Tuning a nanobody against a DUF2116 zinc-ribbon protein

The starting design is a nanobody that sits against a helix and the C-terminal stretch of a bacterial DUF2116 family Zn-ribbon domain-containing protein. Every structure and effect on binding described here comes from prediction, not from experiment.

Starting nanobody: QVQLQESGGGLVQAGGSLRLSCAASGRISIIFAIGWFRQAPGTEREFVAAIEWRSGNTYYADSVKGRFTISIDKAKNTVYLQMNSLKPEDTAVYYCAAAVLTRRGYEYPYWGQGTQVTVSS

Target: MKGCLECGRELLGRCDKKYCSDGCRNSYNNRVHREEMEESRLINRILNNNRKILKGLIIAGRRSSTLLELSEKGFNFRYSTSFEMKKNRKVVIYCYNYSYIIGSKGIVYVAQKII

The two are predicted to dock like this:
Amino acid sequence: MKGCLECGRELLGRCDKKYCSDGCRNSYNNRVHREEMEESRLINRILNNNRKILKGLIIAGRRSSTLLELSEKGFNFRYSTSFEMKKNRKVVIYCYNYSYIIGSKGIVYVAQKII
Amino acid sequence: QVQLQESGGGLVQAGGSLRLSCAASGRISIIFAIGWFRQAPGTEREFVAAIEWRSGNTYYADSVKGRFTISIDKAKNTVYLQMNSLKPEDTAVYYCAAAVLTRRGYEYPYWGQGTQVTVSS
Repeated sequence: MKGCLECGRELLGRCDKKYCSDGCRNSYNNRVHREEMEESRLINRILNNNRKILKGLIIAGRRSSTLLELSEKGFNFRYSTSFEMKKNRKVVIYCYNYSYIIGSKGIVYVAQKII
Repeated sequence: QVQLQESGGGLVQAGGSLRLSCAASGRISIIFAIGWFRQAPGTEREFVAAIEWRSGNTYYADSVKGRFTISIDKAKNTVYLQMNSLKPEDTAVYYCAAAVLTRRGYEYPYWGQGTQVTVSS
């Protein structure tokens, strides 16, 4: 006996049937889509917060910060939009239109990427 | 290309208020943000507050957060800094500056002449 993927009721008829109704099919598909979008929204919030922190430093006229200061402002180092290896082994990390380089002694250099 | 004129400085008692104005003229379209900076004798110029021209987003130094408010009147091309609960440590020359986007990122190439704010104890 197999059940509807959404409601669990017994499915009768064709052996490849997954839903007892179009309503259950739509409900299941909508729920799965919502769960995937929730993950994307979380990551986007993290990236947008990181961008706001970098922008605030630039607007204040700064070109550097520290790992400690960024952490205290809520910067999440686990997420970026991309990174790029430069010559001399420098890694430039991007958060949308902003960039940062983690240097020695916990110093972080920040800039706005011109696109 | 962009001219900035500050006004509203003066002498005020501790706990008092002042409102600074920064009137912008010239090529307004290139302005990304207007920032206020201040410099006391023997110190480096420090950031106070900024407002983005288009979005209205605001930024404050920790030392002034909750006491100062920056705002913009786009019709008059004027940015205001409302300074409340003033302290003697707020004594400085206040400068407005216009940020533009250059090939190197945001830069502040345009500055006003400065206006003195003195807070007596």

Numbering runs sequentially along each chain, not by an antibody scheme. At the target's helix, binder E52 forms a salt bridge with K55, binder Y59 lies against G56 and I59, and framework F47 covers A60. In CDR3, Y108 hydrogen-bonds to the backbone of target I59, Y106 rests on target I58 and Q112, and L101 meets target I114. Each mutant is built from and compared with the parent, the best design so far.

1. What follows from F to Y at position 32, Y to F at 59 and L to E at 101? Predicted affinity is about the same, and the parent stays. Binder F59 still covers target G56 and I59 and adds K55, suggesting the hydroxyl is dispensable here. Binder A50 gains packing on target I59, while E101 gives up target I114.

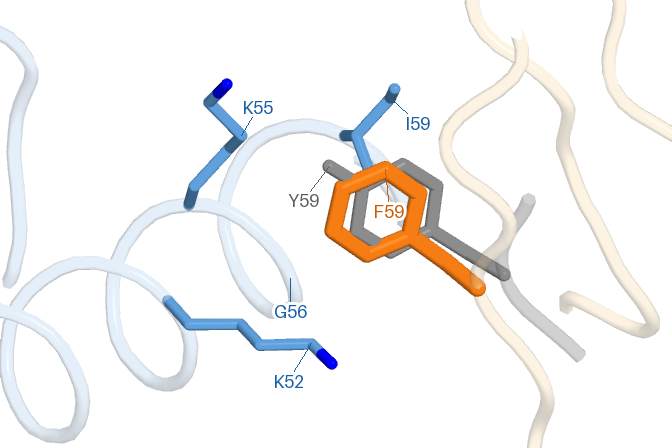
Y to F at position 59 beside target K55, G56 and I59, with the old side chain gray, the new orange and target residues blue. Here and below, any dashes link polar atoms that lie close in one sampled model; a bond that most other predictions lack is treated as absent in the text.

2. How about Y to L at position 59, R to H at 103 and E to H at 107? Computed binding goes down, and the mutant cannot be placed reliably. Binder R103 and E107 only graze the target in the parent, so losing the ring over target G56 and I59 is a plausible, unproven cause.

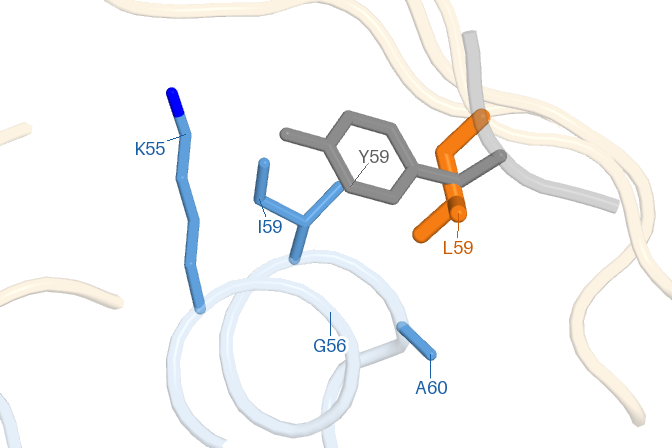
Y to L at position 59, with target K55, G56, I59 and A60.

3. Do F to E at position 32, L to R at 101 and G to I at 105 matter? The modelled interaction is essentially unchanged, so none is kept. Binder E32 finds no lasting partner, R101 only brushes target I114, and I105 skims target R63 and Q112. These positions seem peripheral in this pose.

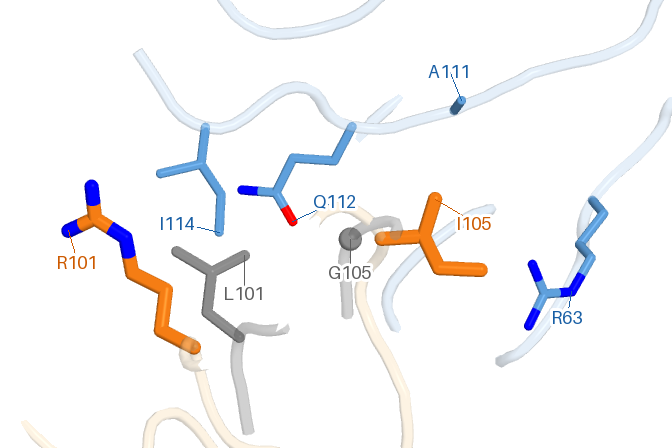
L to R at position 101 and G to I at 105, near target R63, Q112 and I114.

4. What do A to M at position 50 and G to T at 105 bring? The pair is computed to be unfavorable. Binder M50 and F47 settle against target I59, but the salt bridge to target K55 and the packing on target I114 disappear. The larger methionine may disturb nearby binder E52.

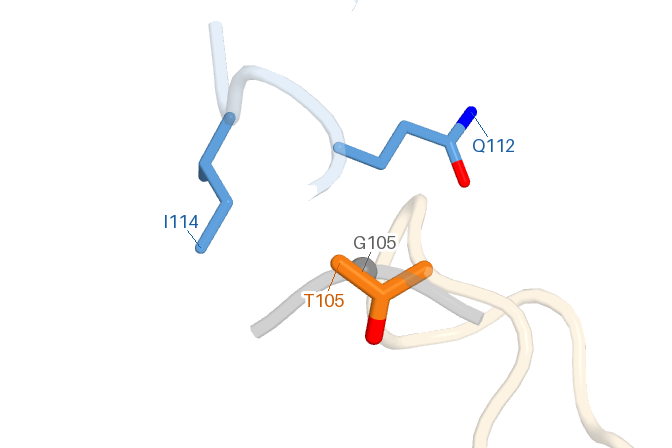
G to T at position 105, beside target Q112 and I114.

5. What happens with T to I at position 102, Y to T at 106 and Y to N at 108? Predicted affinity is far lower, with no dependable pose. The parent's two tyrosines engage target I58, Q112 and the I59 backbone, which short polar side chains may struggle to span.

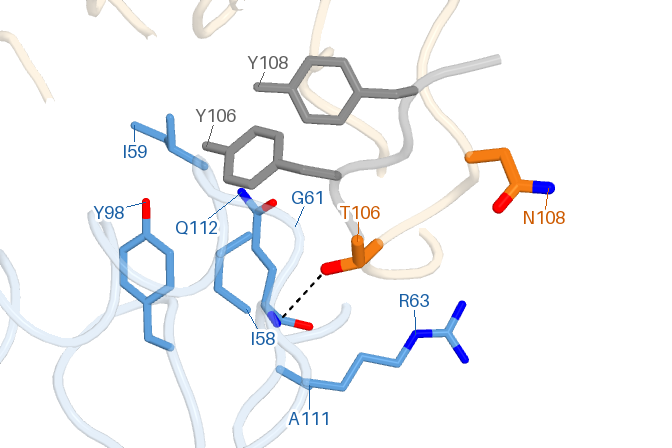
Y to T at position 106 and Y to N at 108, around target I58, I59 and Q112.

6. And F to Y at position 32, S to G at 55 and Y to L at 106? Computed binding goes up, and this mutant becomes the parent. Binder Y32 lightly touches target K55, I59 and Y98, while G55 has no stable contact. Binder L106 merely grazes target I58, I59 and Q112, and L101 loses its packing. These contacts do not explain the gain.

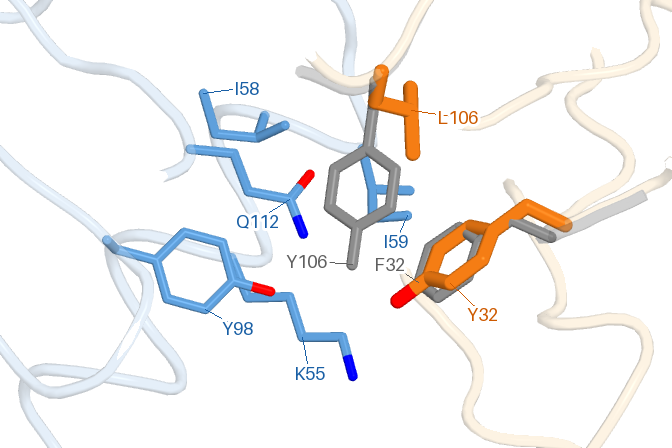
Y to L at position 106 and F to Y at 32, with target K55, I58, I59, Y98 and Q112.

7. Where do R to S at position 103 and L to Y at 106 lead? The modelled interaction gets weaker. Yet the restored tyrosine lies against target I58 and I59 and makes a backbone hydrogen bond to Q112, and binder L101 regains target I114. A fuller-looking interface need not be favored.

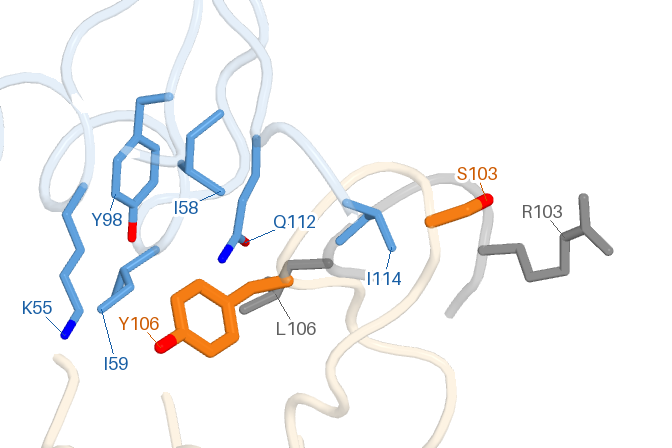
L to Y at position 106 and R to S at 103, near target I58, I59, Q112 and I114.

8. What of A to T at position 33, E to S at 52 and R to W at 104? Computed binding goes down sharply, leaving the pose uncertain. Serine cannot reproduce the salt bridge from binder E52 to target K55, a likely cost, although added bulk near target I59 and I114 could contribute.

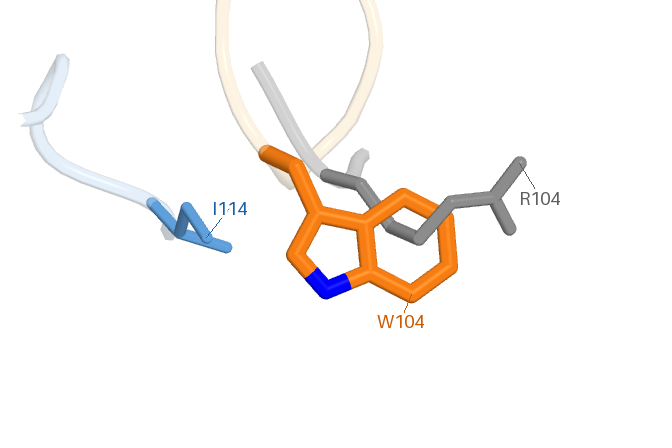
R to W at position 104 near target I114, overlaid on the parent's pose.

9. How does I to T at position 28 fare alongside R to S at 103 and L to Y at 106? Predicted affinity is lower. Binder T28 makes no lasting contact, and Y106 again covers target I58 and I59. The repeated result points to the pair at 103 and 106, without separating them or revealing why.

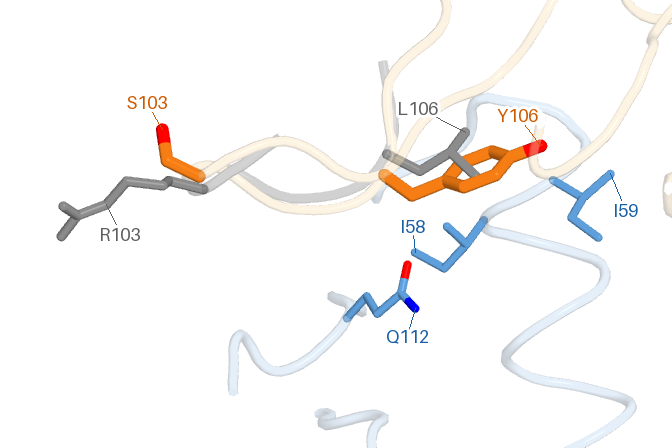
L to Y at position 106 and R to S at 103, with target I58, I59 and Q112.

10. What comes of R to Q at position 104 and Y to T at 108? They are computed to be strongly unfavorable. The nanobody shifts, and T108 pairs its backbone with that of target R89. Losing the tyrosine's hydrogen bond to target I59 probably removes an anchor.

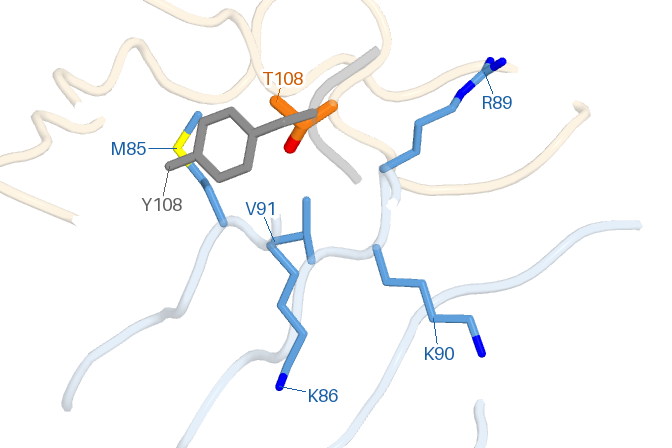
Y to T at position 108 near target K86, R89 and V91, with the parent overlaid on the new pose.

11. How do A to L at position 33, Y to R at 59 and L to I at 106 play out? The modelled interaction gets much weaker, and no trustworthy pose emerges. Arginine would put positive charge where binder Y59 rests on target K55, G56 and I59, and leucine at 33 might crowd target I59.

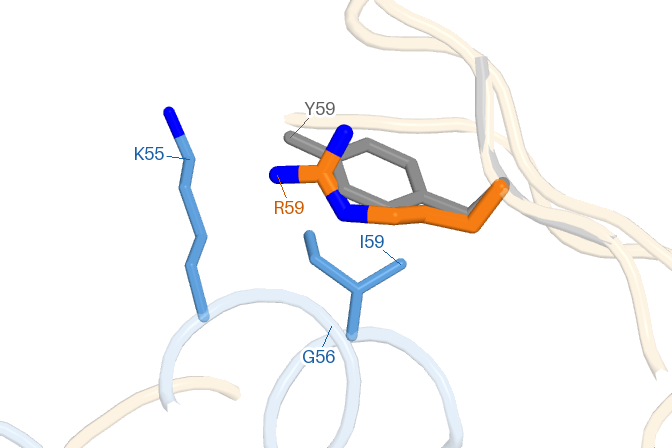
Y to R at position 59, overlaid on the parent's pose beside target K55, G56 and I59.

12. What about A to M at position 99, R to G at 104 and P to S at 109? Predicted affinity is higher, and all three replacements carry forward. Binder M99 reaches target I58 and I59, where alanine had no steady contact. In a shifted pose, binder F37 meets target A60, L106 meets target Q112 and E107 forms a salt bridge with target R63, while Y59 leaves target G56. Covering the hydrophobic isoleucines plausibly helps, as might a more flexible loop.

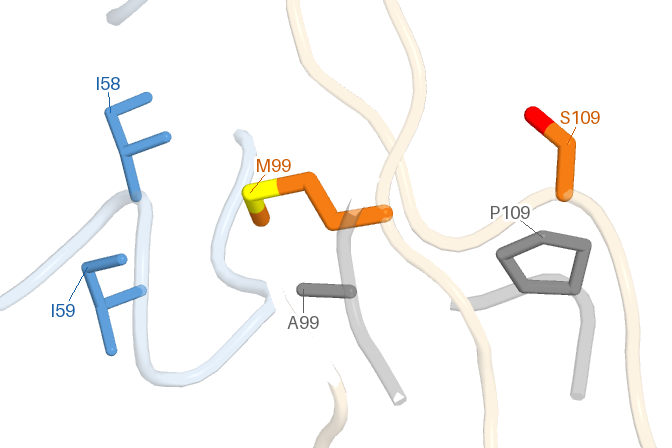
A to M at position 99 and P to S at 109, with target I58 and I59.

13. What is the effect of I to T at position 31 and A to V at 33? The modelled interaction gets stronger, giving a new parent. Binder V33 and F47 now press on target I59 as M99 releases it, and binder Y32 and L106 gain target I115. Since T31 has no stable contact, valine's modest extra bulk is the likelier contributor, though it is not tested alone.

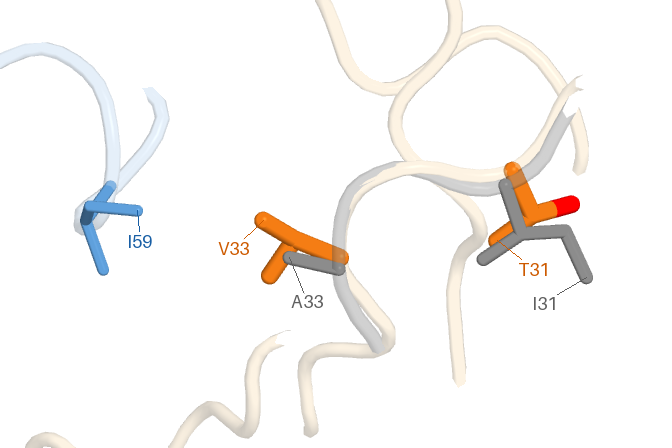
A to V at position 33 and I to T at 31, with target I59.

14. Where do V to Y at position 33, E to D at 52 and M to F at 99 take the design? Computed binding goes far down. The new rings keep contact with target I59 and I58, but the pose moves, losing the salt bridge to target K55, the backbone bond to Q112 and some packing on I115. Aspartate may be too short, or the rings too large.

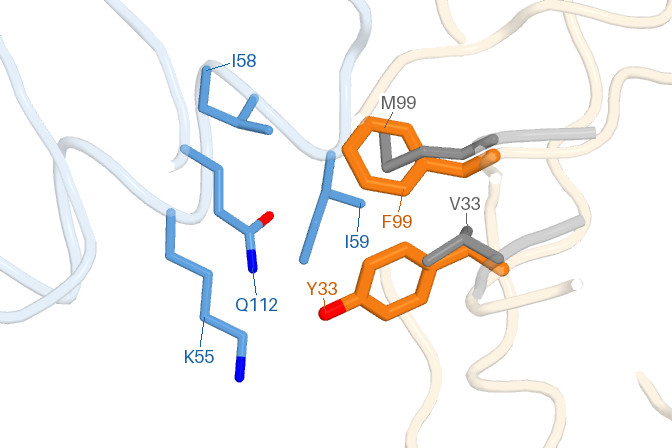
M to F at position 99 and V to Y at 33, near target K55, I58, I59 and Q112.

15. And Y to M at position 32, L to T at 106 and Y to F at 108? Predicted affinity is much lower, and the nanobody repositions. Binder F108 still touches target I59 but, lacking a hydroxyl, loses the hydrogen bond. Binder M32 and T106 both let go of target I115, so the cost may be shared.

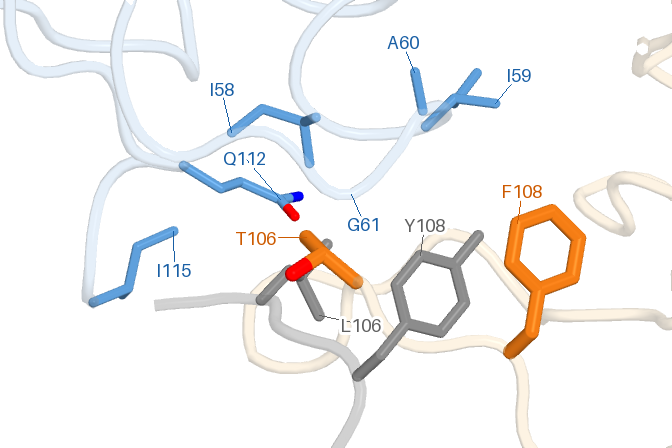
L to T at position 106 and Y to F at 108, among target I58, I59, Q112 and I115.

16. What results from A to T at position 50, G to E at 104 and E to D at 107? The combination is computed to be highly unfavorable. Binder D107 keeps the salt bridge with target R63, and T50 and E104 only skim the target. However, binder V33 and F47 lose their hold on target I59, and Y32 moves there from target I115. This rearranged packing may account for the drop.

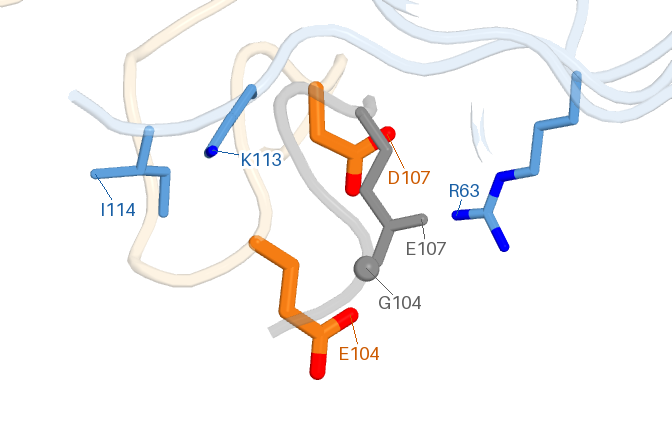
G to E at position 104 and E to D at 107, beside target R63, K113 and I114.

The best design is mutant 13, with far higher predicted affinity than the start. Its replacements give it T31, Y32, V33, G55, M99, G104, L106 and S109.

Final nanobody: QVQLQESGGGLVQAGGSLRLSCAASGRISITYVIGWFRQAPGTEREFVAAIEWRGGNTYYADSVKGRFTISIDKAKNTVYLQMNSLKPEDTAVYYCAAMVLTRGGLEYSYWGQGTQVTVSS

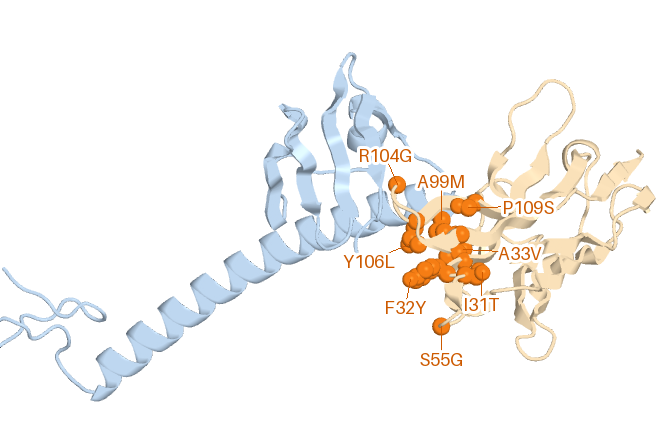
The final complex, with the target pale blue, the binder pale orange and side chains that differ from the start as orange spheres.

The predictions favor hydrophobic cover for target I58, I59 and A60, supplied by medium-sized V33 and M99 and aromatic F37, F47 and Y59 on the binder. Around that patch, they favor glutamate at binder position 52 for target K55, an acidic side chain at 107 for target R63, and tyrosine at 108 to bond with the target's I59 backbone. Binder Y32, L101 and L106 offer nonpolar surface to target I115, with the L106 backbone bonded to target Q112. Although the replacements come in groups, the predictions argue against shortening binder E52, replacing Y108, removing the ring at 59, or enlarging position 33 beyond valine or 50 beyond alanine.